# Side-chain replacements in a minibinder against a Sulfobacillus nucleotidyl transferase domain

The target is a polymerase nucleotidyl transferase domain-containing protein from Sulfobacillus, and the binder is a 77-residue minibinder. All structures here are computer models, and every effect on binding is predicted from them rather than measured.

Target sequence: MPPRVDIPEHLPISIDPNRLTILCRRYGIRELALFGSVLRDDFTSQSDIDVLYDVEPTSPIRSLFDVGRLVVDLEELLGRRVDVSNKQRLYPVLRDEILSTRRVIYAET

Starting design: SIREYTFPNEGKNRSKKKLKNKAGLSPKGLEIEKEYDKQFEKHLEDIFKEFGYDVPLMIKLRLDDDGNMVVTIYIFN

The predicted pose of the binder on its target:
């Protein structure tokens, strides 16, 4: 099954969908989403990109440094600084708000 | 409240390229990464002891200009 890639036309950044797929498969990501200022009108040239990721149980991400490696690859893909958060470690109250406002750009089916 | 922790990139001449090269890590380098993982888990436990185990947190990870990992924990107390 091919993954679902859904990159909005109106983002202030360019995302190569093939490179996104390669990256997500490398890290065992089943869902990657944007949230925060990149989705709003207050995004500037100084803004970091907020990324929410969710991994398969078999993902090679095992440590903080594996997440750091993910950040390096995401910064190369997105062309600017990235902050990452793990969907599986969100506490319940913030989880509802973030999940209702995020834009999923990659999902495994 | 906000807590921020910096985890140095391994070895001399710290850079994003060195972080990215996991396949080149020595057994010593892997041990150091595990030690930093343990330090992070201890920081989380200390926060939960201070603020309660149900305190809302947001955990973000980024790289600074030197290639160090920076973990920011937002505590909604």

In the starting model, the binder's second strand runs beside a target strand, with a backbone hydrogen bond joining binder L61 to target V84. Binder side chains from both helices and the sheet gather around the target helix carrying L64, F65, G68 and V72. Salt bridges link binder K16, K20 and K22 to target E75, E76 and D66, respectively. Each step makes one replacement in the template, meaning the best design so far.

## 1. M58->F

Replacement M58->F — predicted effect: favorable for binding. On the binder's second strand, methionine rests against a hydrophobic patch formed by target F35, L94 and I98. Phenylalanine keeps these partners and also reaches target S85 and L90. Nearby, binder L57 meets target Y91, and binder K60 gains a salt bridge to target D83 as binder R62 draws away from it.

The patch may suit a hydrophobic side chain less flexible than methionine, though the neighboring shifts could also contribute. F58 enters the template.

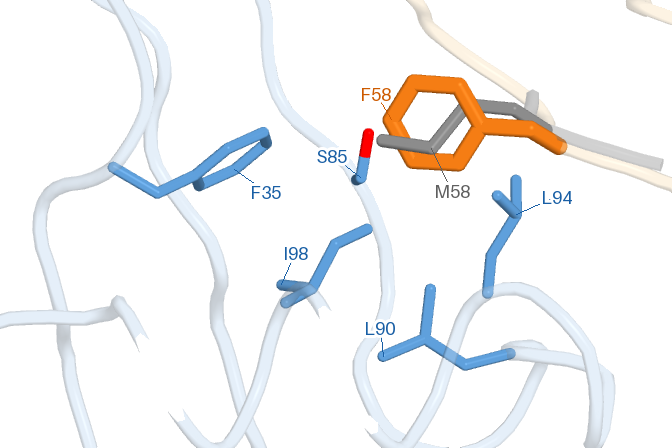
M58->F with target F35, S85, L90, L94 and I98, showing the old side chain in gray, the new one in orange and target residues in blue. In every panel, a dashed line is a polar contact in that particular model; the text counts only contacts that most of the models share.

## 2. D37->L

The predicted effect of D37->L on binding, judged against the template, is a reduction. Aspartate, on the binder's second helix, lies against target S63 and accepts a hydrogen bond from the backbone of target L64. Leucine only grazes L64 and has no side-chain atom that can accept this bond. The lost polar anchor is the likely cost, and D37 stays.

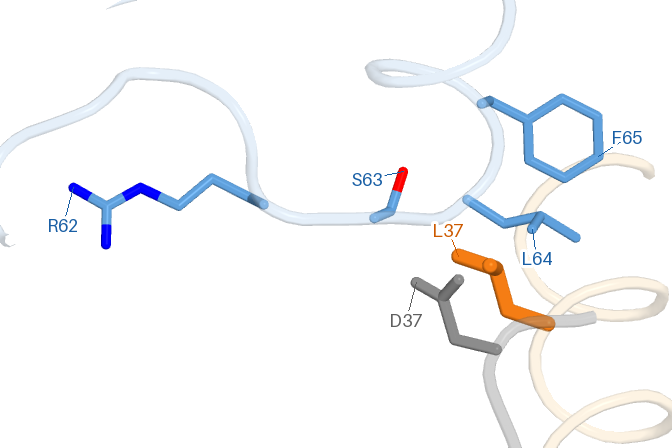
D37->L beside target R62, S63, L64 and F65.

## 3. D37->V

When D37->V is introduced, the complex with the target is predicted to be weaker. Valine finds a hydrophobic partner in target F65 but gives up both the contact with target S63 and the bond to the L64 backbone. Binder F7 also loses touch with F65. A new nonpolar contact apparently does not repay these losses, so the template keeps aspartate.

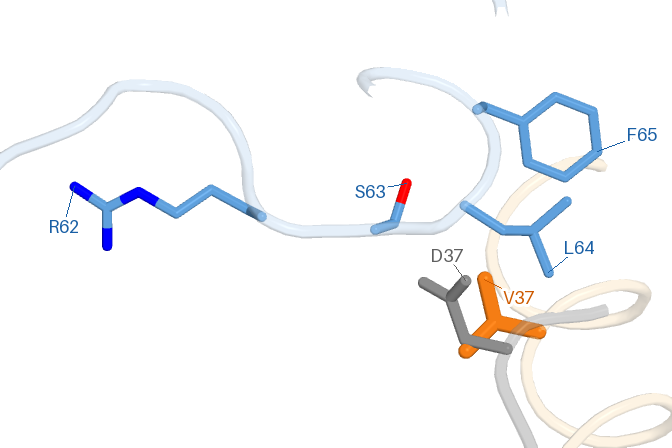
D37->V with target R62, S63, L64 and F65.

## 4. M69->F

For M69->F, the prediction is that binding worsens. Methionine extends from the binder's third strand to target L64, F65 and G68, and phenylalanine touches the same residues, so the contacts alone do not explain the result. A bulky, rigid ring may be hard to accommodate this close to the target helix. The replacement is dropped.

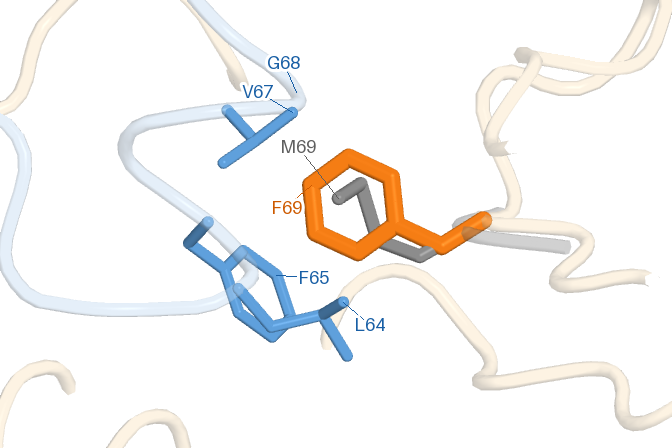
M69->F near target L64, F65, V67 and G68.

## 5. L63->M

Replacement L63->M — predicted effect: neutral for binding. In the template, this second-strand leucine sits against target G68, V71 and V72. Methionine retains G68 and V71 but lets go of V72, which binder K16 now touches. Hydrophobic cover of the target helix seems to be redistributed with little net change, and the template is unaltered.

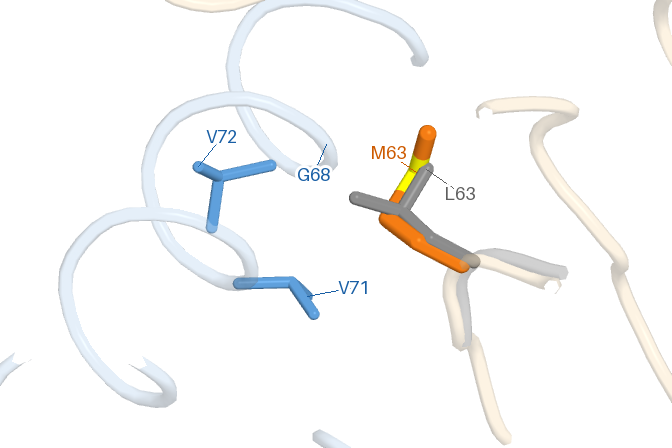
L63->M with target G68, V71 and V72.

## 6. P8->S

Judged against the template, the computed effect of P8->S on binding is neutral. On the binder's first strand, proline and serine both have only marginal contact with target F65. The adjacent binder F7 slips off F65 without an evident penalty. Position 8 appears too peripheral for this exchange of a rigid ring for a small polar group to matter, and serine is not adopted.

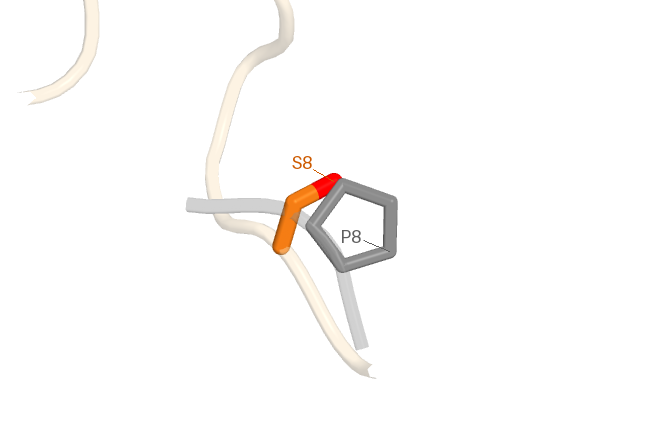
P8->S, with no target residue near enough to be drawn.

## 7. D64->Q

With D64->Q in place, the modelled complex is about as tight as before. Although this position is on the binder's second strand, neither side chain makes lasting contact with the target. Strand side chains alternate in direction, so a residue can flank an interface position and still contribute little. Its negative charge seems dispensable for predicted binding, and the template stays as it is.

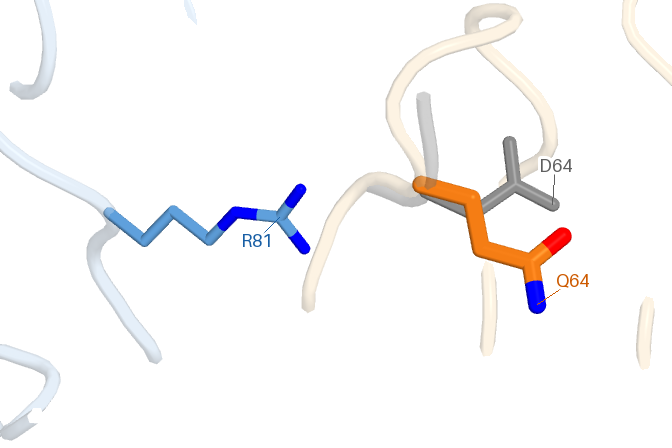
D64->Q with target R81.

## 8. R62->Y

For R62->Y, binding is expected to worsen. The binder's arginine, also on the second strand, only brushes target V82 and D83 in the template. Tyrosine settles against D83, while binder K16 gains target V72 and binder F7 loses target F65.

One possible explanation is electrostatic: a positive charge can be useful near acidic D83 even without a salt bridge, and tyrosine removes it. The binder keeps R62.

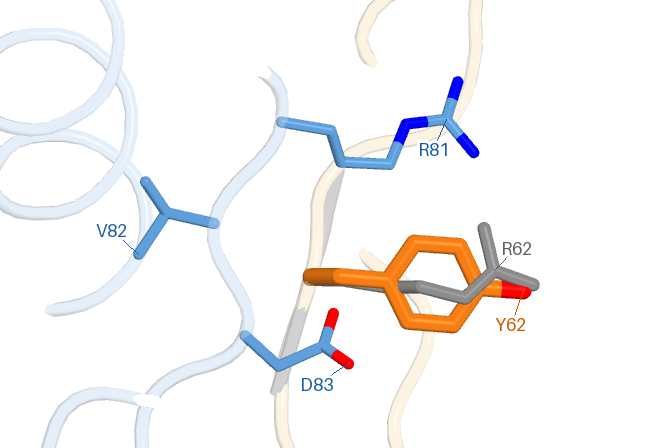
Binder R62->Y alongside target R81, V82 and D83.

## 9. D37->M

Replacement D37->M — predicted effect: unfavorable for binding. Methionine lies against target S63 and L64, and binder L61 and V71 also gain contact with L64, although binder F7 leaves target F65. The hydrogen bond to the L64 backbone is again absent.

Leucine, valine and methionine fit this site differently, yet all lose that bond and all rank lower. This points to the hydrogen bond as the main contribution of D37, which is retained.

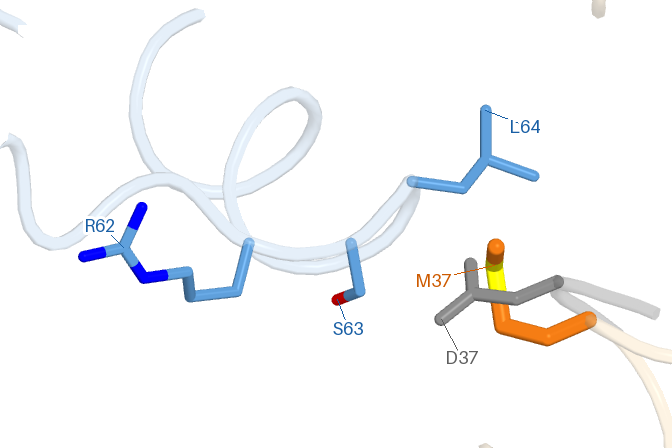
D37->M with target R62, S63 and L64.

## 10. K22->R

The predicted effect of K22->R on binding, relative to the template, is neutral. Lysine in this binder loop forms a salt bridge with target D66 while lying against the like-charged target R69. Arginine preserves the bridge and lies against target R62 instead, trading one positive neighbor for another.

A backbone hydrogen bond to target R69 passes from binder L19 to K20, and binder K16 loses its bridge to target E75. These shifts appear to balance, and K22 remains.

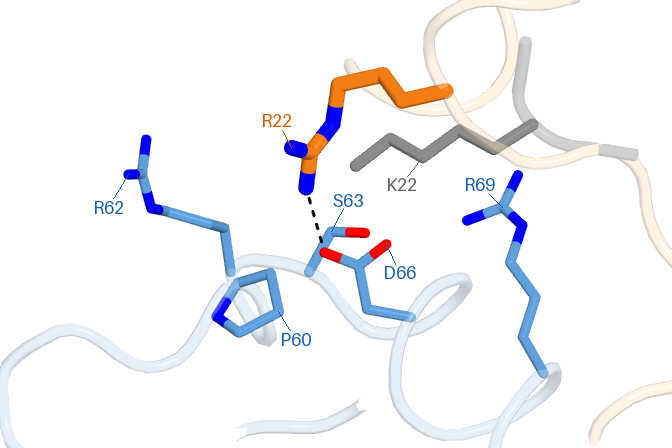
K22->R among target P60, R62, S63, D66 and R69.

## 11. L63->V

When L63->V is introduced, the complex is predicted to be tighter. Valine touches target G68, V71 and V72, just as leucine does. Binder K16 gains target V72 and binder F7 loses target F65, but both shifts also accompany the unfavorable R62->Y, so the contacts offer no clear explanation.

Valine is compact and beta-branched, a shape that favors strands. It may seat the second strand against the target helix more comfortably than the longer leucine or methionine. The template now carries V63 along with F58.

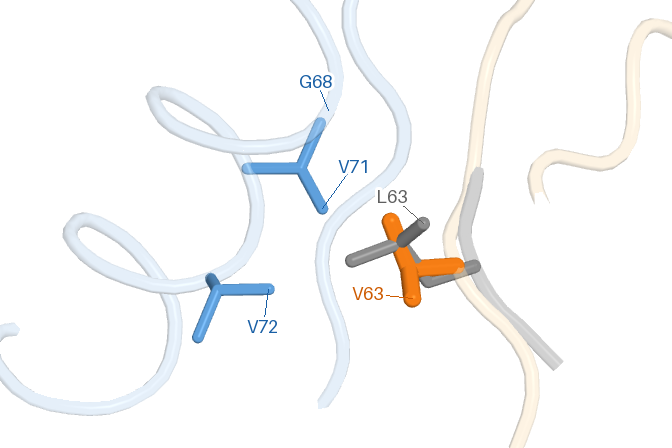
L63->V facing target G68, V71 and V72.

## 12. D65->E

For D65->E, predicted binding holds. Aspartate in the loop after the binder's second strand forms a salt bridge with target R81. Glutamate has the same charge and a longer reach but finds no stable partner. The bridge presumably adds little, as is common for ion pairs that compete with water. The template keeps D65.

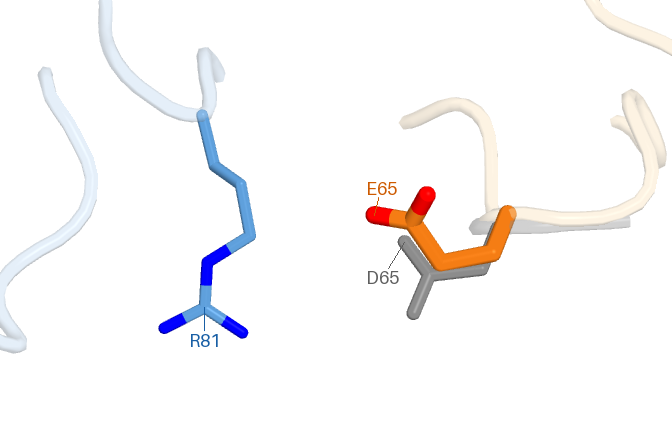
D65->E with target R81.

## 13. G24->N

Replacement G24->N — computed effect: neutral for binding. Neither glycine nor asparagine in this binder loop engages the target consistently. Elsewhere, binder F7 regains target F65 and binder P56 meets target V93, with no clear change in ranking. The added amide seems to have nothing to bind, and it is not carried forward.

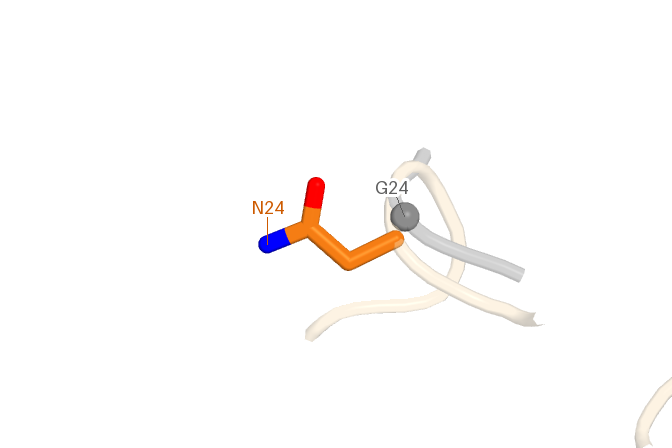
G24->N, with no target residue close enough to show.

## 14. M69->V

Against the template, the predicted effect of M69->V on binding is an improvement. Methionine on the third strand now touches target F65 and G68, whereas valine touches only F65. Around it, binder F7 returns to F65 and binder L61 comes to rest against target V84, while binder P56 leaves target Y91.

Since phenylalanine ranks lower here and valine higher, a small, strand-favoring residue may let the surrounding interface settle better. V69 joins F58 and V63 in the template.

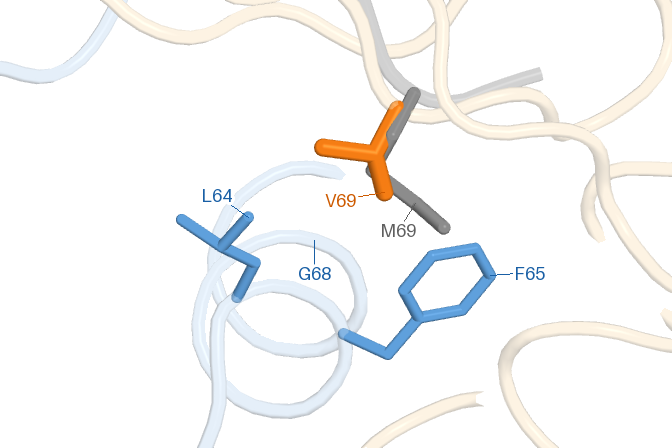
M69->V near target L64, F65 and G68.

## 15. F76->V

When F76->V is introduced, the predicted strength of the complex is essentially unchanged. Phenylalanine near the binder's C-terminus leans on target L94, and the shorter valine has no persistent target contact. Binder L61 meanwhile gains target L64. Either the ring contributes little or that gain offsets its loss. F76 stays.

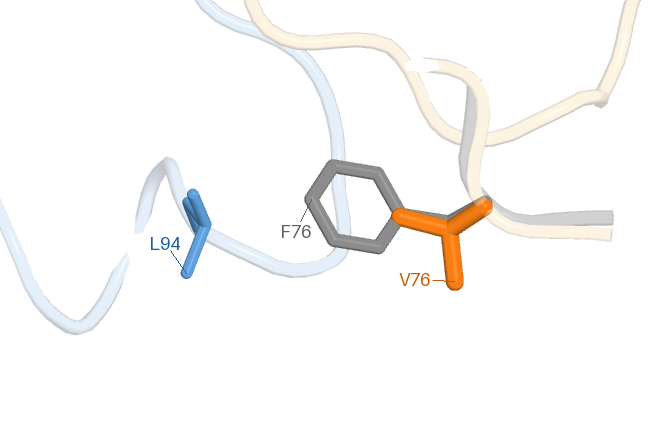
F76->V with target L94.

## 16. F58->L

For F58->L, binding is predicted to hold. The template's phenylalanine rests against target F35, S85, L94 and I98, while leucine only skims target S85, L90, L94 and I98. Binder K60 also loses its salt bridge to target D83.

The sparser contacts do not explain the level result. They do caution against crediting the gain in step 1 to aromaticity or that salt bridge alone. The template retains F58.

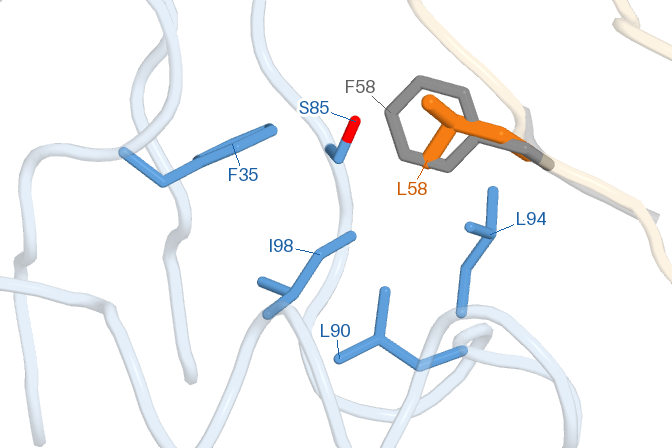
F58->L with target F35, S85, L90, L94 and I98.

## The final design and what the target favors

The best design of the series combines M58->F, L63->V and M69->V. It ranks far above the start in predicted binding, and its interface is modelled with confidence.

Final design: SIREYTFPNEGKNRSKKKLKNKAGLSPKGLEIEKEYDKQFEKHLEDIFKEFGYDVPLFIKLRVDDDGNVVVTIYIFN

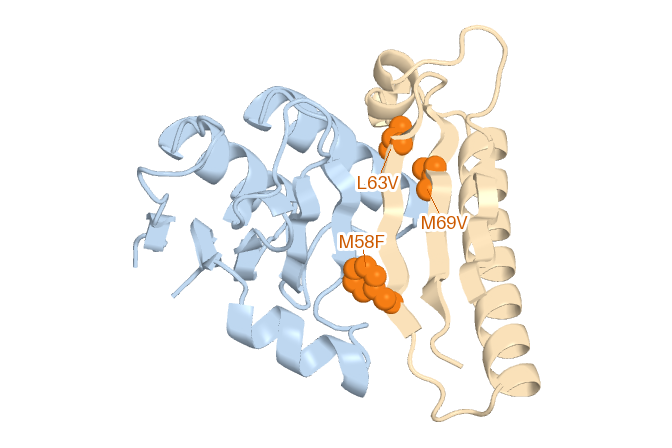
The whole final complex, with the target in pale blue, the binder in pale orange and the side chains that differ from the start as orange spheres.

The predictions favor a binder that pairs its second strand with target V84 and S85 and covers the neighboring hydrophobic surfaces with side chains of suitable size. Against the target helix, compact valine is preferred at binder positions 63 and 69. At binder position 58, facing target F35, L94 and I98, phenylalanine outranks methionine, and leucine does about as well as phenylalanine in the final background.

Among polar residues, the predictions favor aspartate at binder position 37 to accept the hydrogen bond from the target L64 backbone, and arginine over tyrosine at binder position 62. Binder positions 8, 22, 24, 64, 65 and 76 each tolerate the one replacement tried, without benefit. The choices to avoid, by these predictions, are a nonpolar side chain at 37, phenylalanine at 69 and tyrosine at 62.